Designing a nanobody against MbtK

The target was the bacterial lysine N-acyltransferase MbtK: MMEISFRPVEHRDFPLLLAWLARPHVREWWDNGDDTLEKVAAHYGSPSAARFIALQGEGRPIGYIQYYRADADEVGVDMFLGEPELVGRGVGTATLRAFLGLVAQREHPRTVIVDPDPRNGRAIRCYTKVGFQPVATITNDDGHPALIMRLDLRTPTPDKEGTT

The starting nanobody, numbered sequentially along its chain, was: QVKLEESGGGLVQAGGSLRLSCAASGRTSSIMAMGWFRQTPGKERELVAAINIIVGDTHYADSVKGRFTISRDNAKSTVYLQMNSLKPEDTAVYYCAADLGRLGWAYWGPGTQVTVSS

This is the structural model for those sequences.
């Protein structure tokens, strides 16, 4: 598999994001109604997350990936592959593993979370292969279910003395 | 479950200043960023300024950089937009909005009119 790298999303990427978001395989699980350049600019220009274009080989854009800091010790990640021919070929797993290295280096979190829809078996299998483990099912603010899965990036420090 | 209320709009002469406020109430713990959009008749809403309420990172549209400043008061669940050196082109309805992350800009205030006369 060719090397995977990342670059920050910039304004010039919004037409690419608009095109990807219109594709059926993306819309199945990633549909926020962002169907104009103005809506894409508003969503993907927001500082609510650190946002990246995933690249393969000599700079081929393959997908979108983001992280957001949930608290001092925890970072959330979410992603999609933009090209349908890459789905189901281990590219998502490879992309996520490379991105976790970036997140670890930049943010040094204890844990990372992802929140796929529980019906999204492909995403759940991808996250499981990377080492994420399910911890809870919640209802999002829009009423849709989310399976919270967590990965521990650091070994907890043992207690020195006393009770647990 | 989030309610947003803007205040501070009005009429001002070109070169003047206004300060908008937006107070959030309800289930505010899910908010990742707050920001201001503006809309003129016949055009789509434009993101003007936004701030991540957890880490403090900001974003500005190129048309307002250096003139507008967004800030936050997390204790009051409030964000402010200081608008300086106002131009007639800044005339619009200004909407406060809350960004919940992947759900995007999910909650909106009713809007406040800003009118800049020459």

None of these binders was made or tested, so every structure and binding effect here is a prediction.

It was threonine in place of the binder's Asn52, in CDR2, that came first, and predicted binding worsened greatly. Asparagine had rested against the target's Pro47 and hydrogen-bonded to its backbone. Threonine only grazed Pro47 and Ser48, and the binder's Phe37 lost contact with the target's Ala42. The shorter, branched side chain probably could not reach that backbone. The mutation was dropped.

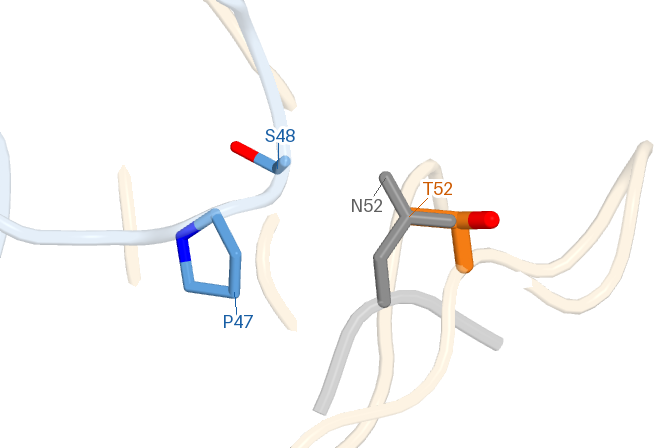
Threonine (orange) in place of the binder's Asn52 (gray), with the target's Pro47 and Ser48 in blue. Each close-up shows one of several predicted models, with close polar atoms joined by dashes; the discussion ignores those that don't recur across predictions.

Swapping in glutamate in place of Asp99, in CDR3, left the nanobody a stronger predicted binder. Both acids hydrogen-bonded to the target's Ser46 and Ser48, but glutamate also formed a salt bridge with its Arg51, plausibly thanks to the extra methylene. The binder's Asn52 gained a hydrogen bond to the target's Ser48 backbone as well. This became the best design so far.

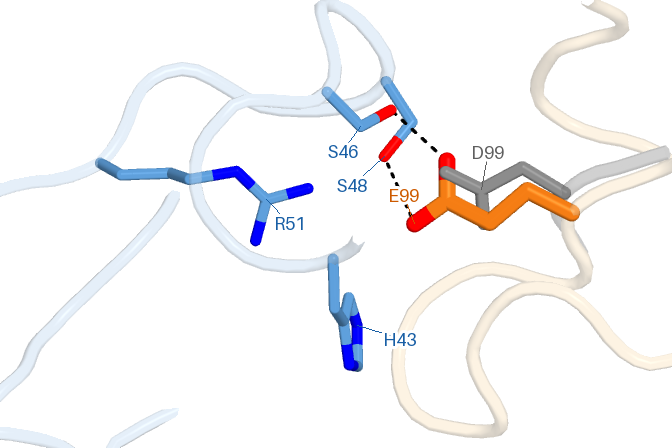
Glutamate in place of Asp99, with the target's His43, Ser46, Ser48 and Arg51.

For methionine in place of Ile51 and tyrosine in place of Thr58, in CDR2, with glutamate in place of Gly104 in CDR3, the predicted change in binding was a large decrease. The old CDR2 residues had only brushed the target's Pro47, and the glycine its His43. The variant could not be placed reliably on the target, so contacts offered no explanation, and it was set aside.

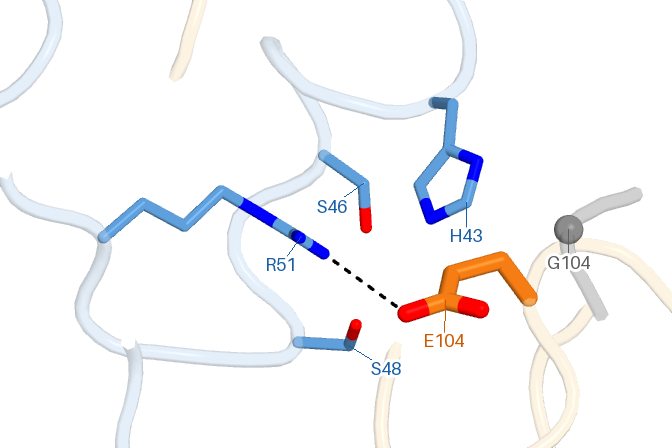
Glutamate in place of Gly104, with the target's His43, Ser46, Ser48 and Arg51.

Bearing arginine in place of Glu99, tyrosine in place of Leu100 and lysine in place of Arg102, all in CDR3, the binder was predicted to bind far less strongly. On the target, the glutamate had engaged Ser46, Ser48 and Arg51, the leucine Asp141, and the original arginine Trp30, Asn32 and Asp78. No dependable bound structure emerged. A positive charge facing the target's Arg51 may have been repelled, but that mutation was not isolated. None was kept.

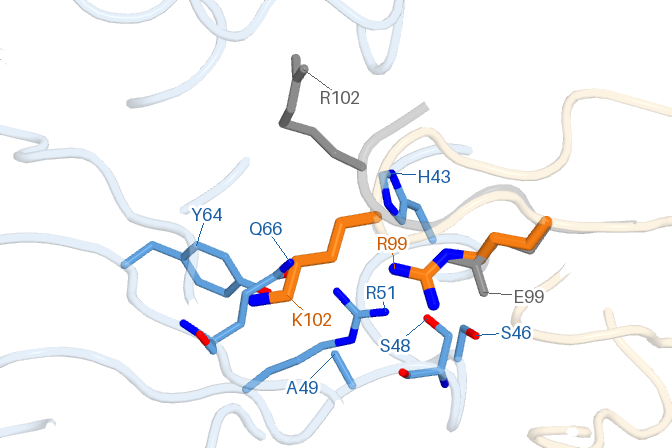
Lysine in place of Arg102 and arginine in place of Glu99, laid onto the earlier pose, with target residues including Ser46, Ser48 and Arg51.

Next came arginine in place of Ile51 and serine in place of Thr58, in CDR2, with proline in place of Arg102 in CDR3. Predicted affinity fell sharply, and again the binding geometry was uncertain. Proline can supply neither arginine's salt bridge to the target's Asp78 nor a backbone amide hydrogen. That was a plausible cost, although the CDR2 mutations could also have contributed. The variant was discarded.

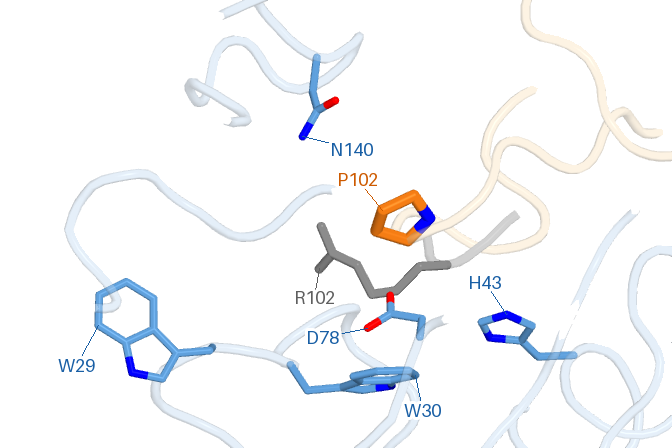
Proline in place of Arg102, laid onto the earlier pose, with target residues including Trp30 and Asp78.

Here is what tryptophan in place of Ala33, in CDR1, and arginine in place of Gly101, in CDR3, did together: they lowered predicted affinity. Tryptophan touched the target's Ser48, as alanine had. Arginine traded glycine's backbone hydrogen bond to the target's His43 for salt bridges with Asp78 and Asp115 and hydrogen bonds to Tyr68 and Asp141. However, framework contacts with the target's Glu38 and Ala42 disappeared, as did the salt bridge from the binder's Arg27 to the target's Asp141. Perhaps the bulky tryptophan disturbed the fit. The pair was not carried forward.

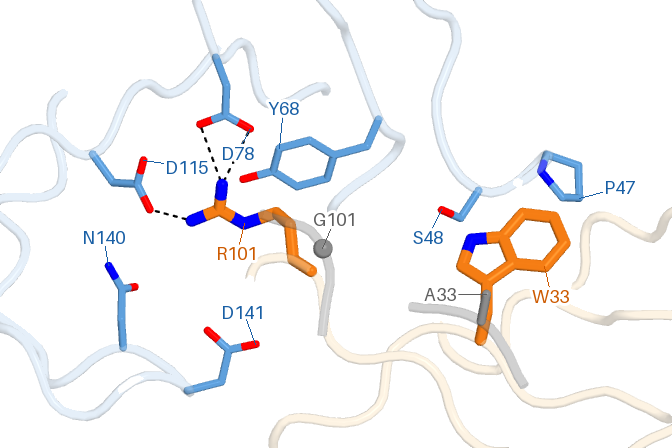
Arginine in place of Gly101 and tryptophan in place of Ala33, with target residues including Ser48, Tyr68, Asp78 and Asp115.

It was leucine in place of Ile54, in CDR2, with arginine in place of both Gly101 and Leu103, in CDR3, that followed, and predicted binding improved. Leucine settled against the target's Arg69 and Asp71, where isoleucine had hardly made contact. The binder's Arg101 again reached the target's Tyr68, Asp78, Asp115 and Asp141, while its Arg103 kept the contact with Asp142 and added a backbone hydrogen bond to Asp141. Positive charge probably suited this acidic patch, though the credit could not be divided. All three mutations entered the best design so far.

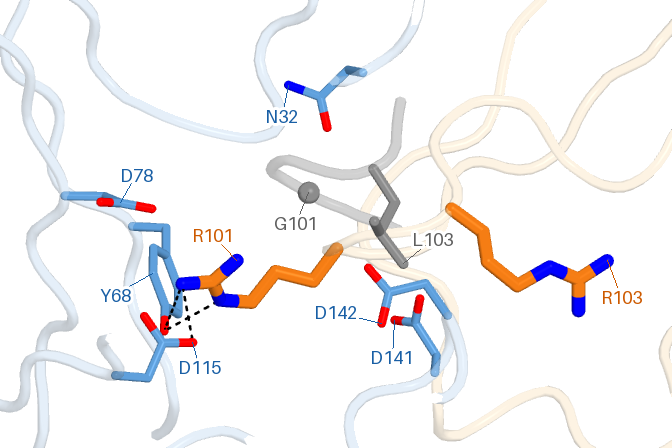
Arginines in place of Gly101 and Leu103, with target residues including Asp78, Asp115, Asp141 and Asp142.

Swapping in aspartate in place of Glu99, glycine in place of Arg101 and leucine in place of Arg103 restored the original CDR3 and left a weaker predicted binder. Aspartate still bonded to the target's Ser46 and Ser48, and leucine still lay against its Asp141 and Asp142. But glycine made no lasting contact, and backbone hydrogen bonds to the target's Asp141 were lost. A looser hold on the acidic patch seemed the likely cause, and the reversal was rejected.

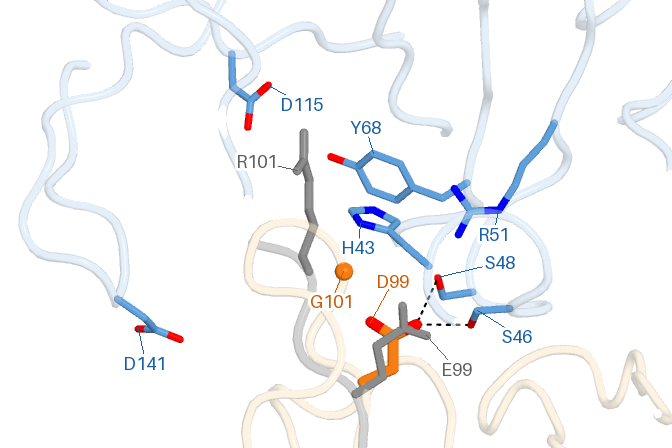
Glycine in place of Arg101 and aspartate in place of Glu99, with target residues including Ser46, Ser48, Tyr68 and Asp115.

For valine in place of Leu100 and proline in place of Arg103, both in CDR3, the computed change in binding was an increase. Like their predecessors, valine leaned on the target's Asp141, and proline on Asp141 and Asp142. Some backbone hydrogen bonds to Asp141 went, while the binder's framework Glu44 gained a hydrogen bond to the target's Thr36. These contacts did not clearly explain the gain; the two more constrained residues may have steadied the loop. This became the best design so far.

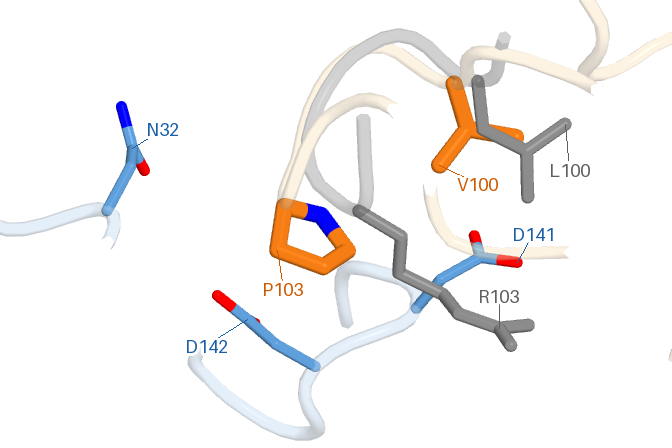
Proline in place of Arg103 and valine in place of Leu100, with the target's Asn32, Asp141 and Asp142.

Bearing asparagine in place of Arg27, in CDR1, the binder was expected to bind about as strongly as before. A salt bridge to the target's Asp141 vanished, and asparagine found no steady partner. The bridge apparently added little, as often happens when water competes for the charges. The binder kept Arg27.

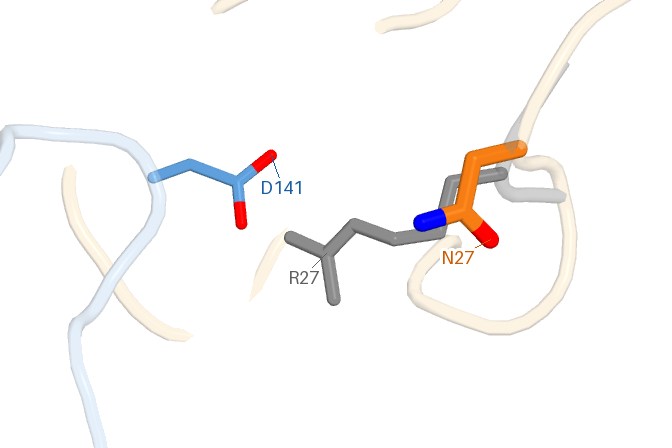
Asparagine in place of Arg27, with the target's Asp141.

Then came tryptophan in place of Arg101 and serine in place of Tyr107, both in CDR3. Modelled affinity worsened. Tryptophan lay against the target's Ile138, Asn140 and Ile148, without arginine's salt bridges to Asp78 and Asp115. Serine, probably too short, lost tyrosine's packing and hydrogen bond with the target's Asp141. Either loss could have mattered, and neither mutation was kept.

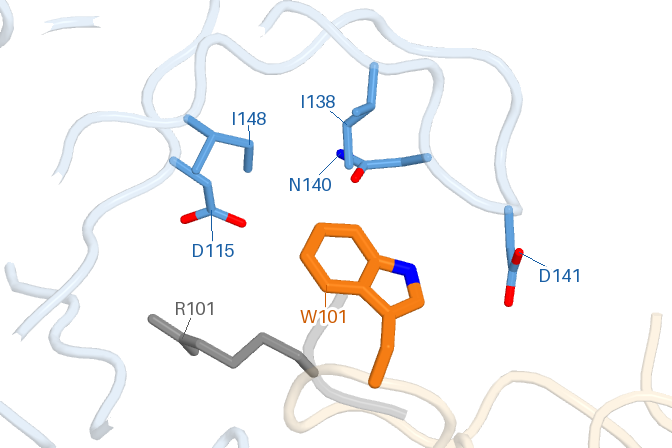
Tryptophan in place of Arg101, with the old binder laid onto the new pose and target residues including Ile138, Asn140 and Ile148.

Here is what isoleucine in place of Ala50 and leucine in place of Asn52, both in CDR2, did: they lowered predicted affinity a great deal. Isoleucine kept alanine's contact with the target's Pro47, but leucine sat against Ser48, unable to replace asparagine's hydrogen bond to the Pro47 backbone. The binder's Glu44 also let go of the target's Thr36. This echoed the threonine result, although added bulk at position 50 may have hurt too. Both mutations were dropped.

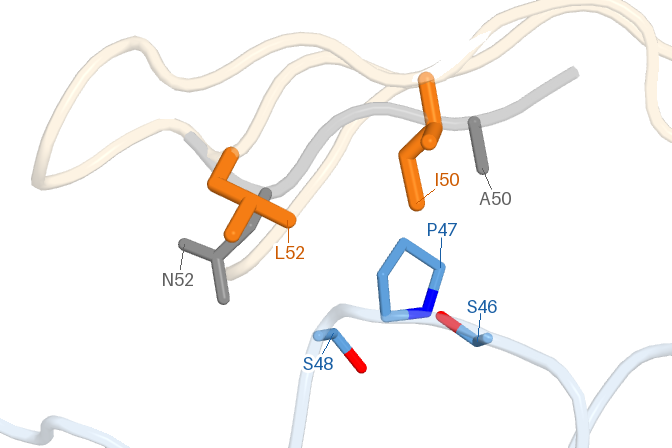
Leucine in place of Asn52 and isoleucine in place of Ala50, with the target's Ser46, Pro47 and Ser48.

It was tryptophan in place of the binder's Arg101, now alone, that was tried next, and predicted binding worsened. This time the ring lay against the target's Gln66, Tyr68, Asp78 and Asp115, even hydrogen-bonding to Asp115. Yet the salt bridges were gone, along with some CDR2 contacts with the target's Arg69 and Asp71. A large neutral ring appeared to be no substitute for a positive charge here, so arginine stayed.

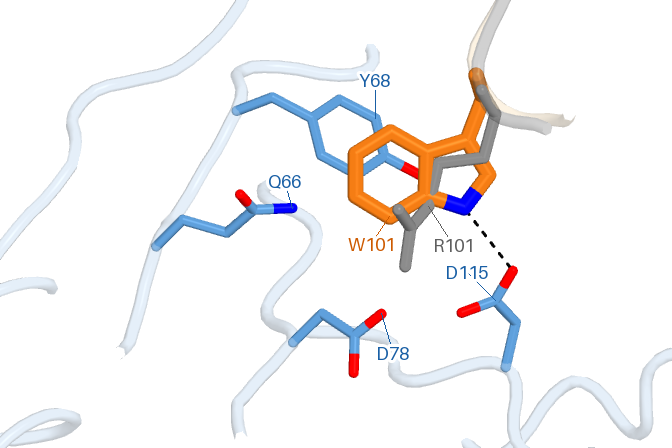
Tryptophan in place of Arg101, with the target's Gln66, Tyr68, Asp78 and Asp115.

Swapping in aspartate in place of Ser30, in CDR1, left a roughly equal predicted binder. Serine had only skimmed the target's Asp141, and aspartate put a like charge near it. A position at the edge of the interface could presumably tolerate the mismatch. Serine was retained.

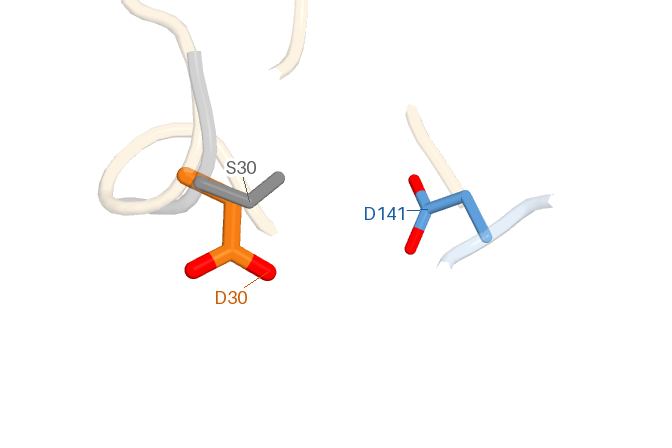
Aspartate in place of Ser30, with the target's Asp141.

For threonine in place of Val55, in CDR2, with glycine in place of Arg101 and leucine in place of Pro103, in CDR3, the predicted change in binding was a steep decrease. Threonine lost valine's contact with the target's Arg69, and glycine gave up Tyr68, Asp78 and Asp115. Leucine touched the same target aspartates as proline, but the backbone hydrogen bond between the binder's Arg102 and the target's Asp141 disappeared. Lost charge and a floppier loop may have compounded each other. The variant went no further.

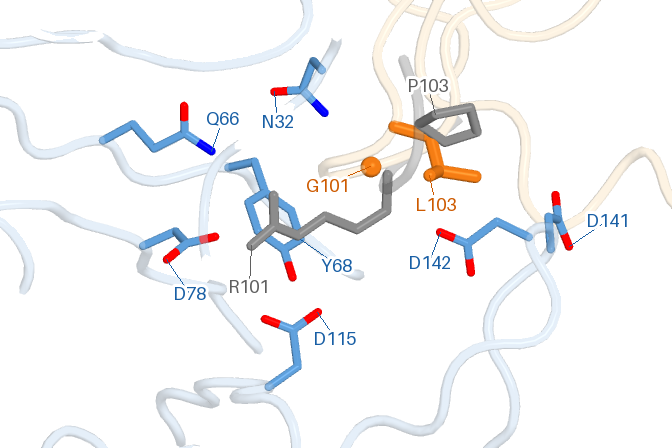
Leucine in place of Pro103 and glycine in place of Arg101, with target residues including Asp78, Asp115, Asp141 and Asp142.

Bearing tyrosine in place of Ala50, in CDR2, and threonine in place of Trp105, in CDR3, the binder was computed to bind much more weakly. Tryptophan had covered the target's Ala42 and hydrogen-bonded to its backbone, whereas threonine merely grazed His43. Tyrosine spread over the target's Pro47 and Ser48, and the whole binder shifted, losing framework contacts with Thr36 and Ala42. Removing one ring or adding the other could have unseated it, and both mutations were discarded.

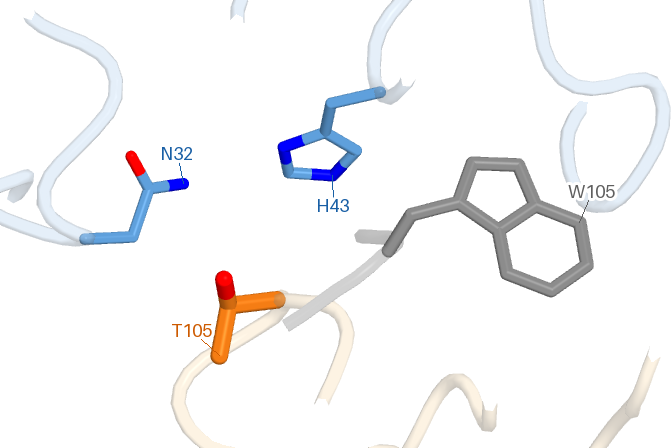
Threonine in place of Trp105, with the old binder laid onto the new pose and the target's Asn32 and His43.

Next came threonine in place of Asn52 and lysine in place of His59, both in CDR2. Predicted affinity declined. Both new side chains touched the target's Pro47, but asparagine's hydrogen bond to the Pro47 backbone and histidine's to the Gly45 backbone were gone. Packing alone seemed insufficient on this target loop, and neither mutation was kept.

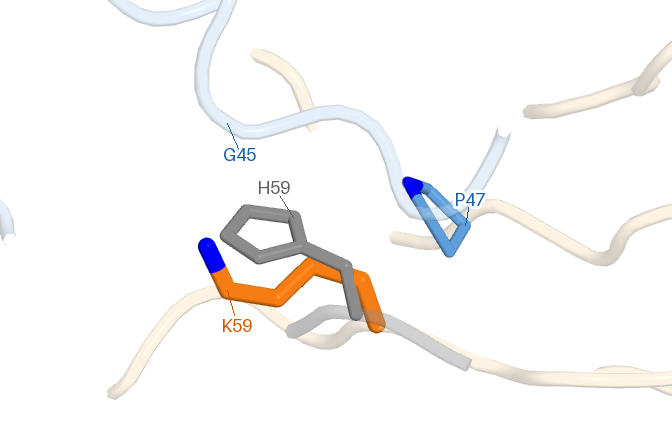
Lysine in place of His59, with the target's Gly45 and Pro47.

The best design overall carried leucine in place of Ile54, glutamate in place of Asp99, valine in place of Leu100, arginine in place of Gly101 and proline in place of Leu103. Its interface was modelled with confidence, and it was predicted to bind far better than the starting nanobody.

Its sequence was: QVKLEESGGGLVQAGGSLRLSCAASGRTSSIMAMGWFRQTPGKERELVAAINILVGDTHYADSVKGRFTISRDNAKSTVYLQMNSLKPEDTAVYYCAAEVRRPGWAYWGPGTQVTVSS

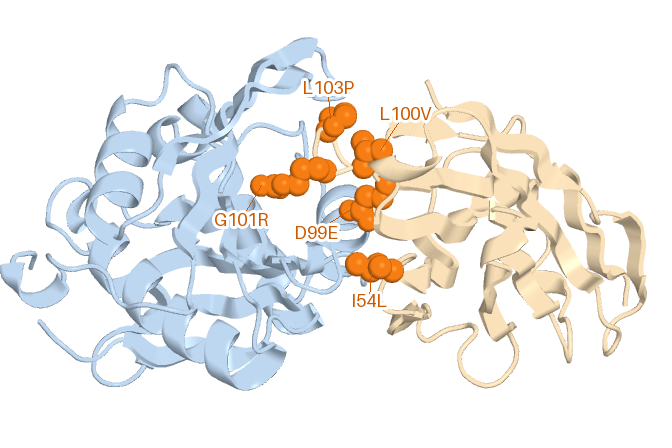
The final complex, with the target pale blue, the binder pale orange and the side chains that differ from the start as orange spheres.

So what did this target want from a binder? The predictions favored arginines at binder positions 101 and 102, facing the target's Asp78 and Asp115, although only position 101 was probed alone. Around them, they favored valine at 100 and proline at 103, introduced as a pair, against the target's Asp141 and Asp142. On the target loop from Gly45 to Ser48, they favored side chains able to reach hydrogen-bonding partners: the binder's Asn52, Glu99 and, less certainly, His59. The binder's Trp105 covered the target's Ala42, its Tyr107 met Asp141, and its Leu54 and Val55 met Arg69, though these were only ever changed in combinations.

The predictions argued against threonine at binder position 52 and tryptophan at 101, and against combinations that enlarged Ala33 or Ala50, changed Ile51 and Thr58, or removed Arg101, Arg102 or Trp105. They were largely indifferent to the mutations tried at positions 27 and 30 in CDR1.